Side-chain choices in a minibinder for an HxlR-type protein

A helical methionine stands out in this binding site, its flexible, nonpolar side chain lying between a hydrophobic patch and several acidic residues. It belongs to the target, a bacterial HTH hxlR-type domain-containing protein.

Target sequence: MPVPDGGGCGADHATSEVRRVLDRVGDKWSVLILGTLSGGPLRFTELLHGISGISQRMLTLNLRQLERDGLVSRTVHAVVPPRVDYELTDLGRTLLPPVLALVQWAMENTDEIQGHREGFDAQAAGGQA

Starting minibinder, 63 residues: HPMTKEELIAGQLKAMKEYIKASNLWEEAKAKSKKSEEYKIRKKEFREAFAEWNWYIYRLINF

This is the structural model for those sequences.
Amino acid sequence: MPVPDGGGCGADHATSEVRRVLDRVGDKWSVLILGTLSGGPLRFTELLHGISGISQRMLTLNLRQLERDGLVSRTVHAVVPPRVDYELTDLGRTLLPPVLALVQWAMENTDEIQGHREGFDAQAAGGQA
Amino acid sequence: HPMTKEELIAGQLKAMKEYIKASNLWEEAKAKSKKSEEYKIRKKEFREAFAEWNWYIYRLINF
């Protein structure tokens, strides 16, 4: 009697992978990089100039993290000087909708969350202001 | 008639620039007052810019 592939204790050992995904959701540069790559491969300079306000250092660090997590792939072309292209993996493409849904939720609820935080900090305020 | 991938890419990049700009304007208004009419307008503009950028992303990842 075989155990279904989707069952068992093995699924519970994915908690570190879940934390990695949550870390990406919390990082604004990662979200912008993933979104910018939604249209296909781009070179480093195209990402740098396309994402307003990102520094070369922040772009480099974030791309390395995204590559390490399998969300972005990096291809080095043998030319002089070498050309490097970045592209979403299939995994990276599947992450964008849930991440953007969370951003949307946070954006829609920011004032309510802030109101609750102010009430909690005041301890006596039960009303909305 | 349906947009080409090239049109979606261009739209996504333009929408992202407007999203970043709207974010900066909302932060500036917030620093002055969270109860002003300017704050409310900039927040609405930011929401609209995000929705447009998000729409392009959904189109591109499902292209």

All structures and outcomes here are computed predictions, not measurements. Each step makes substitutions in the baseline, the best binder so far, and they carry forward only if the variant improves on it.

Q: Do isoleucine 20 to valine, phenylalanine 46 to leucine and isoleucine 57 to leucine give the target a stronger partner?

A: No, a far weaker predicted partner. Originally, these positions meet target Ser52, Met107 and the Gly35, Ser38 and Leu100 surface, respectively. The variant has no reliable placement, so the cause is unclear.

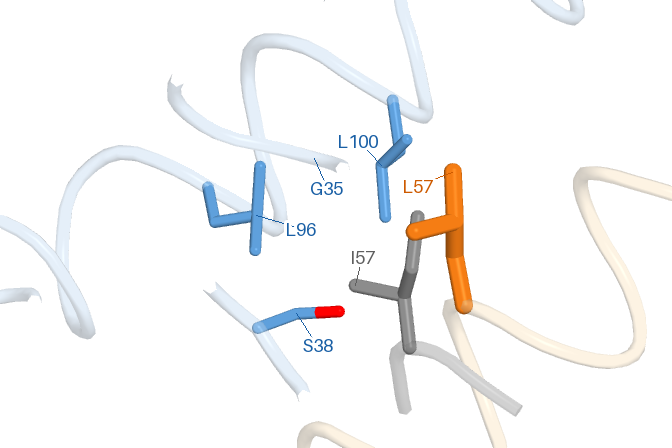
Isoleucine 57 to leucine near target Gly35, Ser38 and Leu100, with the old side chain gray, the new orange and target residues blue. Here and below, any dashes link polar atoms that lie close in one sampled model; the text goes by what most predictions agree on, which may be fewer bonds.

Q: Do arginine 47 to phenylalanine, tyrosine 58 to phenylalanine and isoleucine 61 to glutamine favor binding or disfavor it?

A: They strongly disfavor predicted binding. In the baseline, binder Arg47 lies against target Met107, Tyr58 hydrogen-bonds to the backbone of target Pro97, and Ile61 covers target Ser38 and Pro97. Losing the hydroxyl or making position 61 polar could matter, but no dependable complex emerges.

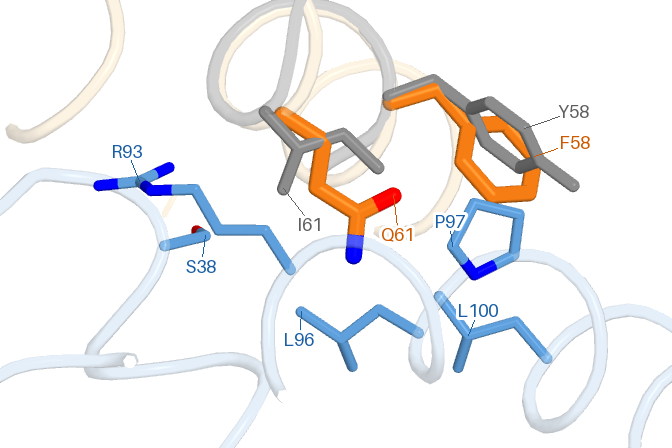
Isoleucine 61 to glutamine and tyrosine 58 to phenylalanine, overlaid on the earlier pose near target Ser38 and Pro97.

Q: If we change phenylalanine 50 to glycine, does the binder hold on any differently?

A: Yes, it loses much of its predicted hold. Binder Phe50 nestles among target Leu100, Val103, Gln104 and Met107. Glycine removes the ring and may loosen the helix, and the variant's placement becomes uncertain.

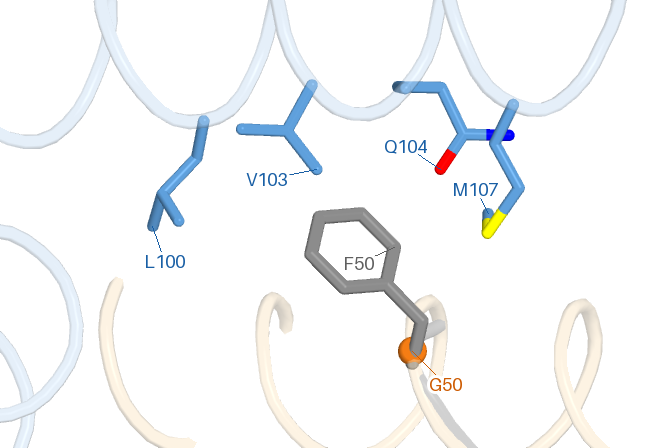
Phenylalanine 50 to glycine, overlaid on the earlier pose near target Leu100, Val103, Gln104 and Met107.

Q: Should methionine 16 to valine be considered a downgrade?

A: No, a large predicted upgrade, and the new baseline. Binder Met16 rests on target Leu32, Gly50 and Ile51, whereas valine only grazes Leu32, Thr36 and Gly50. Binder Gln12 shifts its hydrogen bond from the backbone of target Gly35 to that of Thr36, also packing there, and binder Lys17 gains one to the backbone of target His49. The shorter side chain may let the first helix settle more comfortably.

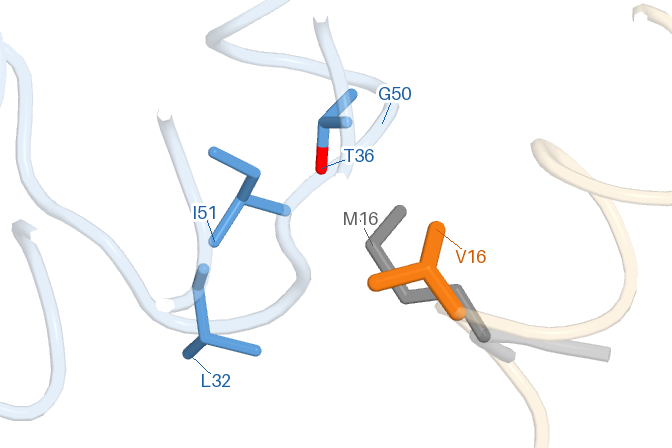
Methionine 16 to valine beside target Leu32, Thr36, Gly50 and Ile51.

Q: Does tryptophan 53 to isoleucine make a stronger partner than the baseline?

A: No, a much weaker one in the prediction. Binder Trp53 lies across target Leu32 and Gly35, while the variant cannot be placed with confidence. Glycine leaves a shallow surface that a broad ring probably covers better than a short, branched chain.

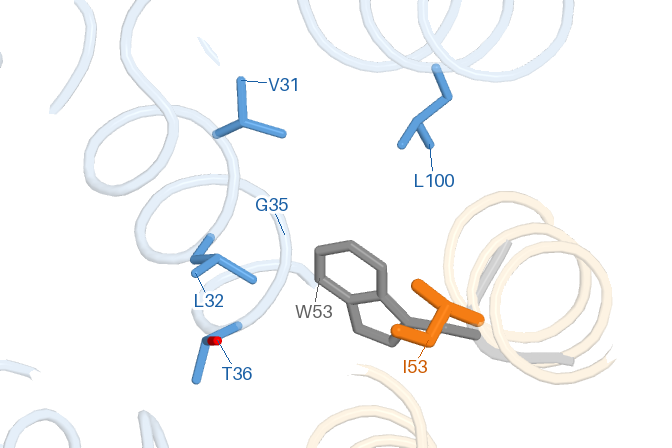
Tryptophan 53 to isoleucine, overlaid on the earlier pose near target Leu32 and Gly35.

Q: Is binding helped or hindered by glutamine 12 to leucine, phenylalanine 50 to leucine and leucine 60 to asparagine?

A: Predicted binding is greatly hindered. Binder Leu12 cannot keep the side-chain hydrogen bond to target Thr36, Leu50 offers less surface to the patch around target Val103, and Asn60 turns a nonpolar contact with target Ser38 and Gly39 polar. Any could contribute, and the new contacts are unresolved.

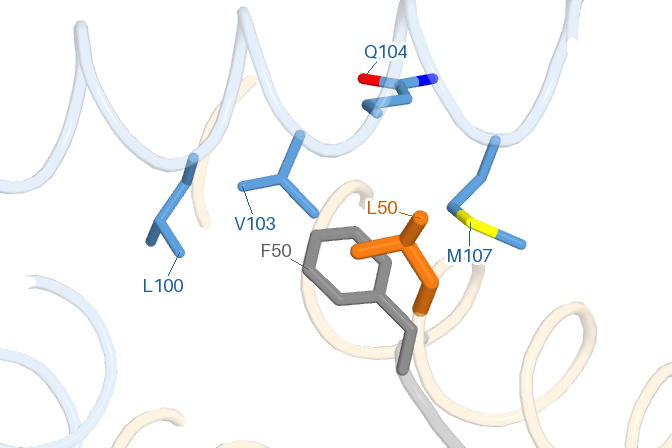
Phenylalanine 50 to leucine beside target Leu100, Val103, Gln104 and Met107.

Q: With isoleucine 61 to tryptophan, does the binder's grip change?

A: Yes, the modelled grip weakens sharply. Binder Ile61 sits against target Pro97. Tryptophan may be too bulky there, though there is no trustworthy arrangement to confirm crowding.

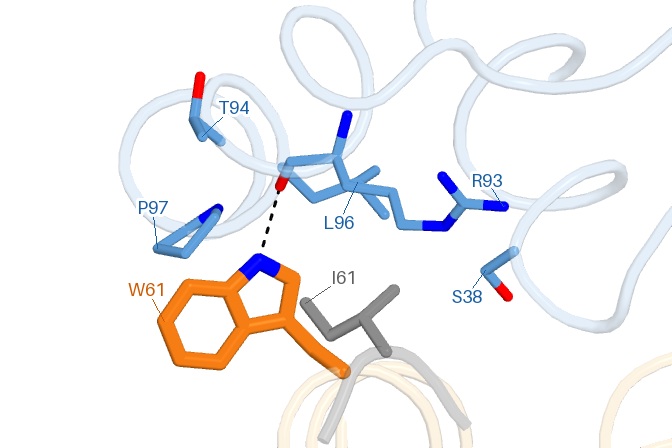
Isoleucine 61 to tryptophan near target Ser38, Arg93 and Pro97.

Q: Is tryptophan 53 to threonine a downgrade from the baseline?

A: Yes, a large predicted downgrade. The ring covering target Leu32 and Gly35 is gone, and no clear binding mode remains. Since nonpolar and polar replacements both fare badly, tryptophan's size and shape seem to matter.

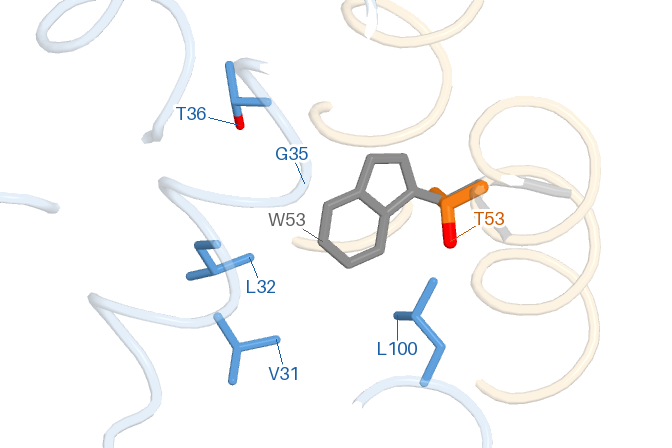
Tryptophan 53 to threonine, overlaid on the earlier pose near target Leu32 and Gly35.

Q: Could you check whether phenylalanine 46 to alanine gives the target a stronger partner?

A: Yes, a stronger predicted partner, which becomes the baseline. Binder Phe46 presses on target Met107, which alanine scarcely reaches. Binder Tyr19 now meets that methionine, while binder Tyr58 loses its packing against target Pro97. Removing the ring may give neighboring side chains room to fit.

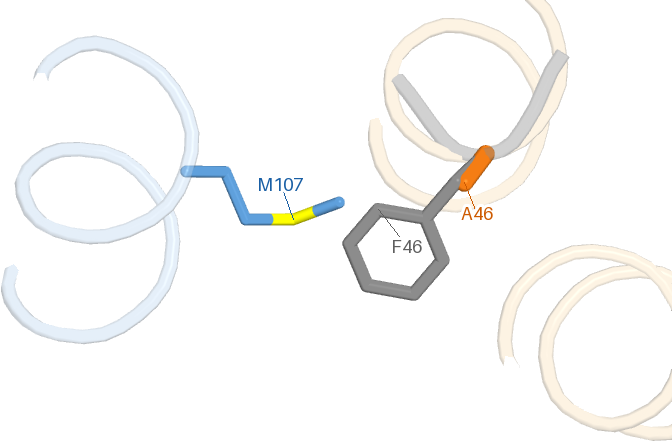
Phenylalanine 46 to alanine beside target Met107.

Q: Does arginine 47 to lysine favor binding or disfavor it?

A: Neither, the prediction suggests, so the baseline stays. Binder Arg47 leans on target Met107 and hydrogen-bonds to its backbone. Lysine keeps only the packing, which suggests that this bond adds little.

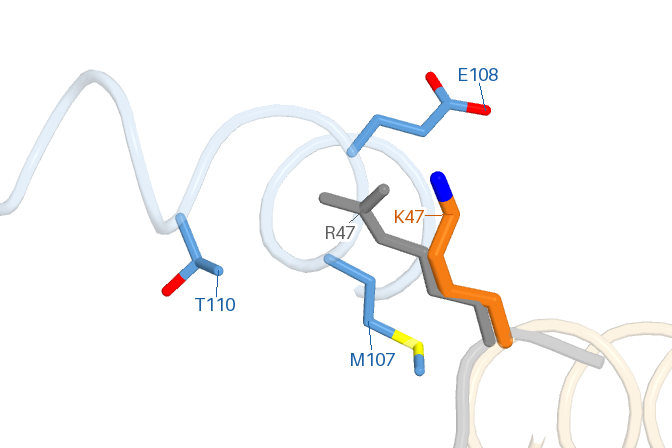
Arginine 47 to lysine near target Met107, Glu108 and Thr110.

Q: If we swap tyrosine 39 to histidine, lysine 43 to arginine and leucine 60 to tyrosine, is the hold any different?

A: Yes, it is predicted to be far poorer. Target Asp111 takes a hydrogen bond from binder Tyr39 and a salt bridge from binder Lys43, while binder Leu60 fits against target Ser38 and Gly39. Altered reach or added bulk could upset these contacts, but the variant's position is too uncertain to say.

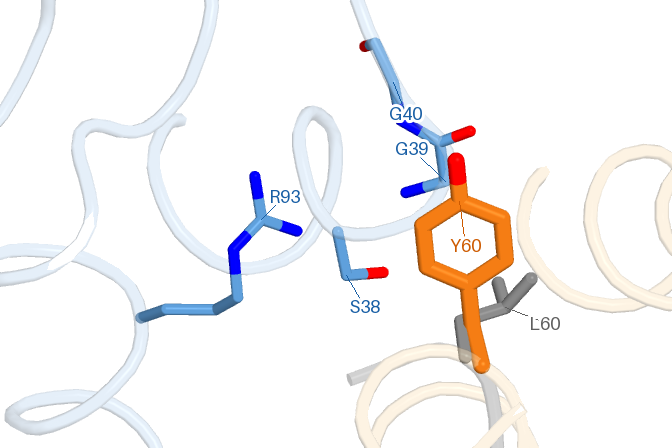
Leucine 60 to tyrosine, overlaid on the earlier pose near target Ser38, Gly39 and Arg93.

Q: Would glutamine 12 to arginine count as a downgrade?

A: Yes, a severe one as computed. Binder Gln12 touches target Thr36 and bonds to its backbone. The longer, charged arginine may suit that uncharged spot poorly, and the variant finds no convincing fit.

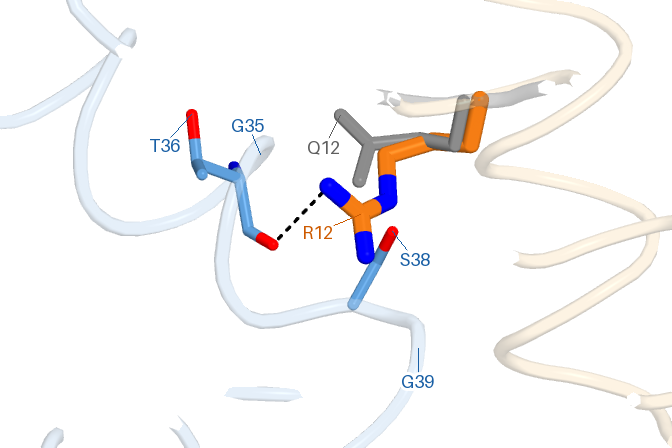
Glutamine 12 to arginine near target Gly35, Thr36, Ser38 and Gly39.

Q: Do leucine 13 to valine, tyrosine 19 to arginine and asparagine 54 to glutamate make a stronger partner?

A: No, the expected binding is far weaker. Binder Leu13 brushes target Thr36 and Leu42, Tyr19 contacts target Leu32 and Met107, and Asn54 meets target Leu100. New charges beside these nonpolar residues may be costly, though the variant's contacts cannot be established.

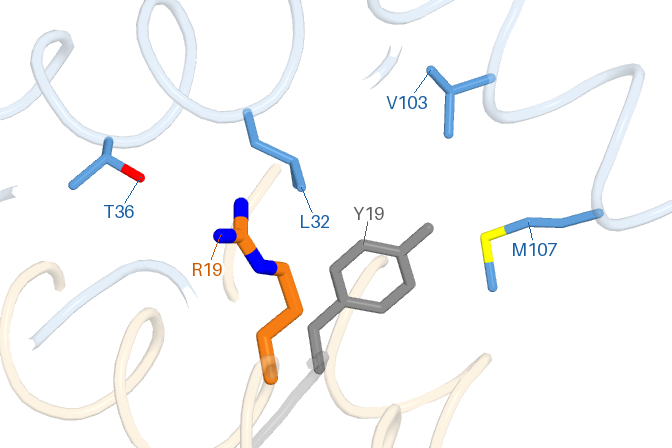
Tyrosine 19 to arginine near target Leu32 and Met107.

Q: Do glutamine 12 to threonine, arginine 47 to asparagine and leucine 60 to glutamine work for binding or against it?

A: Heavily against it, in the prediction. Binder Thr12 gives up the bond to target Thr36 and lies on target Ser38 and Gly39, where binder Leu60 previously sits. Binder Gln60 instead hydrogen-bonds to target Arg93 and the Ser38 backbone, while binder Asn47 hardly reaches target Met107.

The first helix appears to slide: binder Leu13 and Val16 gain packing along target Gly35, Thr36 and Gly39, but binder Tyr19 and Ile20 leave target Leu32, and the bond to target His49 disappears. New hydrogen bonds apparently do not repay these losses.

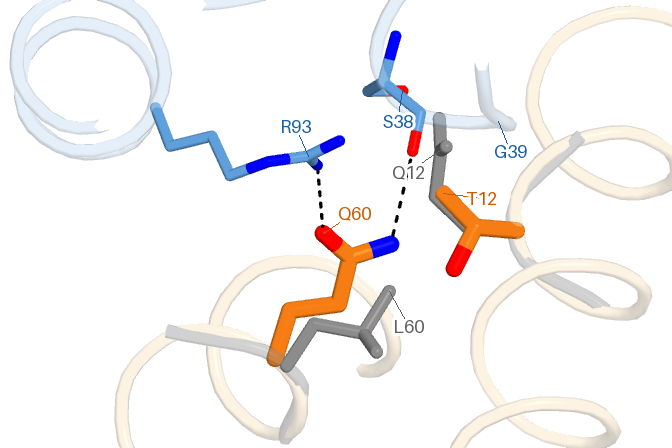
Glutamine 12 to threonine and leucine 60 to glutamine near target Ser38, Gly39 and Arg93, with the old binder overlaid on the new pose.

Q: Does phenylalanine 50 to leucine alone change how the binder holds on?

A: Yes, its computed hold drops steeply. Leucine retains target Val103, Gln104 and Met107 but misses Leu100. Binder Lys17 and Arg47 also lose their bonds to the target backbone. The ring's reach seems to matter beyond simple hydrophobicity.

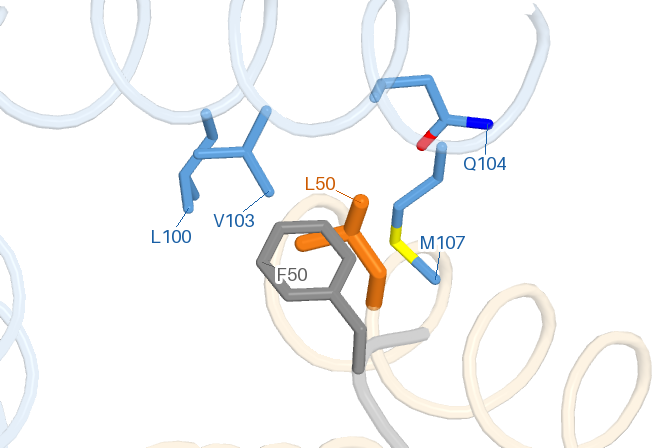
Phenylalanine 50 to leucine among target Leu100, Val103, Gln104 and Met107.

Q: Should arginine 47 to lysine, asparagine 54 to serine and tyrosine 58 to leucine together be considered a downgrade?

A: No, a predicted upgrade, and all three enter the baseline. Binder Leu58 packs against target Pro97 and Leu100, whereas Tyr58 by now has no lasting contact. Binder Ser54 still meets target Leu100. Binder Lys47 stays against target Met107, trading the backbone bond for a salt bridge with target Glu108.

Binder Ile57 and Ile61 also gain target Leu96, though binder Tyr19 leaves target Met107. Fuller nonpolar packing is a plausible explanation. Lysine alone makes no clear difference, so the credit stays with the combination.

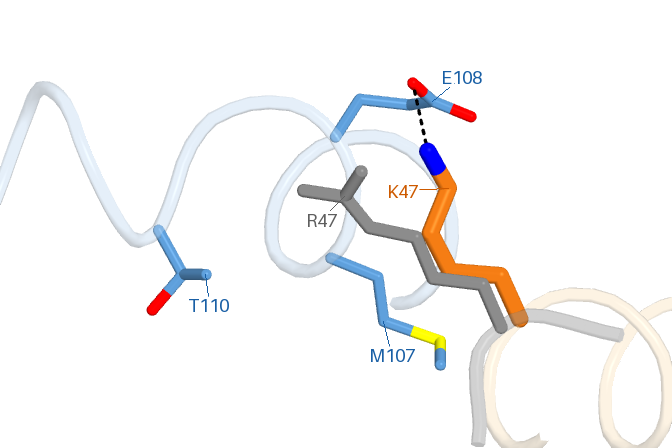
Arginine 47 to lysine beside target Met107, Glu108 and Thr110.

Q: Do lysine 40 to glutamate, phenylalanine 50 to leucine and isoleucine 61 to proline give the target a stronger partner?

A: No, a far weaker one as modelled. Binder position 40, previously without a stable contact, brings negative charge near target Asp111. Binder Leu50 again misses target Leu100, and binder Pro61 keeps target Arg93 but loses Ser38, Leu96 and Pro97. Binder Tyr19 regains target Met107, while the bond to target His49 goes. Repulsion and helix distortion may add to the cost already seen for Leu50.

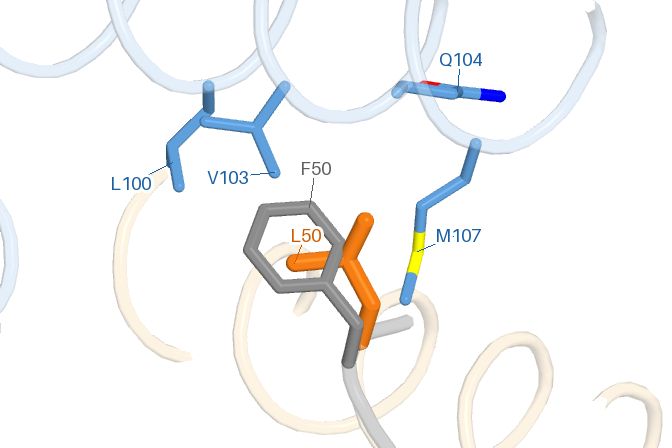
Phenylalanine 50 to leucine near target Leu100, Val103, Gln104 and Met107.

The best design in the series is predicted to bind far better than the start. It carries methionine 16 to valine, phenylalanine 46 to alanine, arginine 47 to lysine, asparagine 54 to serine and tyrosine 58 to leucine.

Final sequence: HPMTKEELIAGQLKAVKEYIKASNLWEEAKAKSKKSEEYKIRKKEAKEAFAEWSWYILRLINF

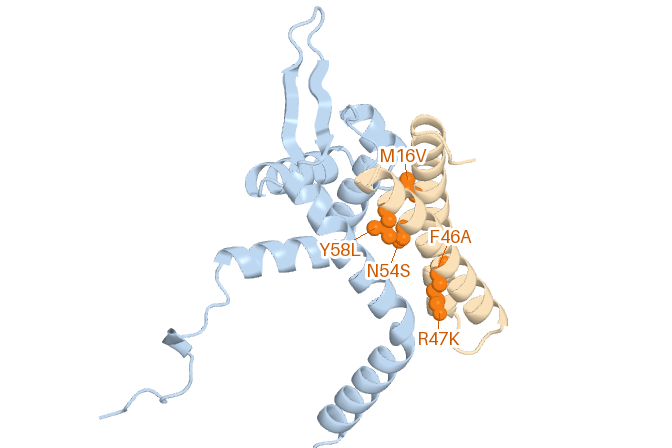
The final complex, with the target pale blue, the binder pale orange and side chains that differ from the start as orange spheres.

Q: What does this target want from a binder?

A: The predictions favor aromatic anchors on the binder's second helix: Phe50 across target Leu100, Val103, Gln104 and Met107, and Trp53 over target Leu32 and Gly35. Beside them, aliphatic Ile57, Leu58, Leu60 and Ile61 cover the surface around target Ser38, Leu96 and Pro97. Smaller side chains are preferred at binder positions 16 and 46.

Around this core, the favored design has binder Gln12 and Lys17 bonding to the target backbone, Tyr39 and Lys43 engaging target Asp111, and Lys47 and Lys34 pairing with target Glu108 and Glu118, though most of these contacts are not tested separately.

The predictions argue against shrinking either anchor, or putting arginine at binder position 12 or tryptophan at 61. More tentatively, from combined substitutions, they disfavor charges against the nonpolar patch, an acid near target Asp111 and proline at binder position 61.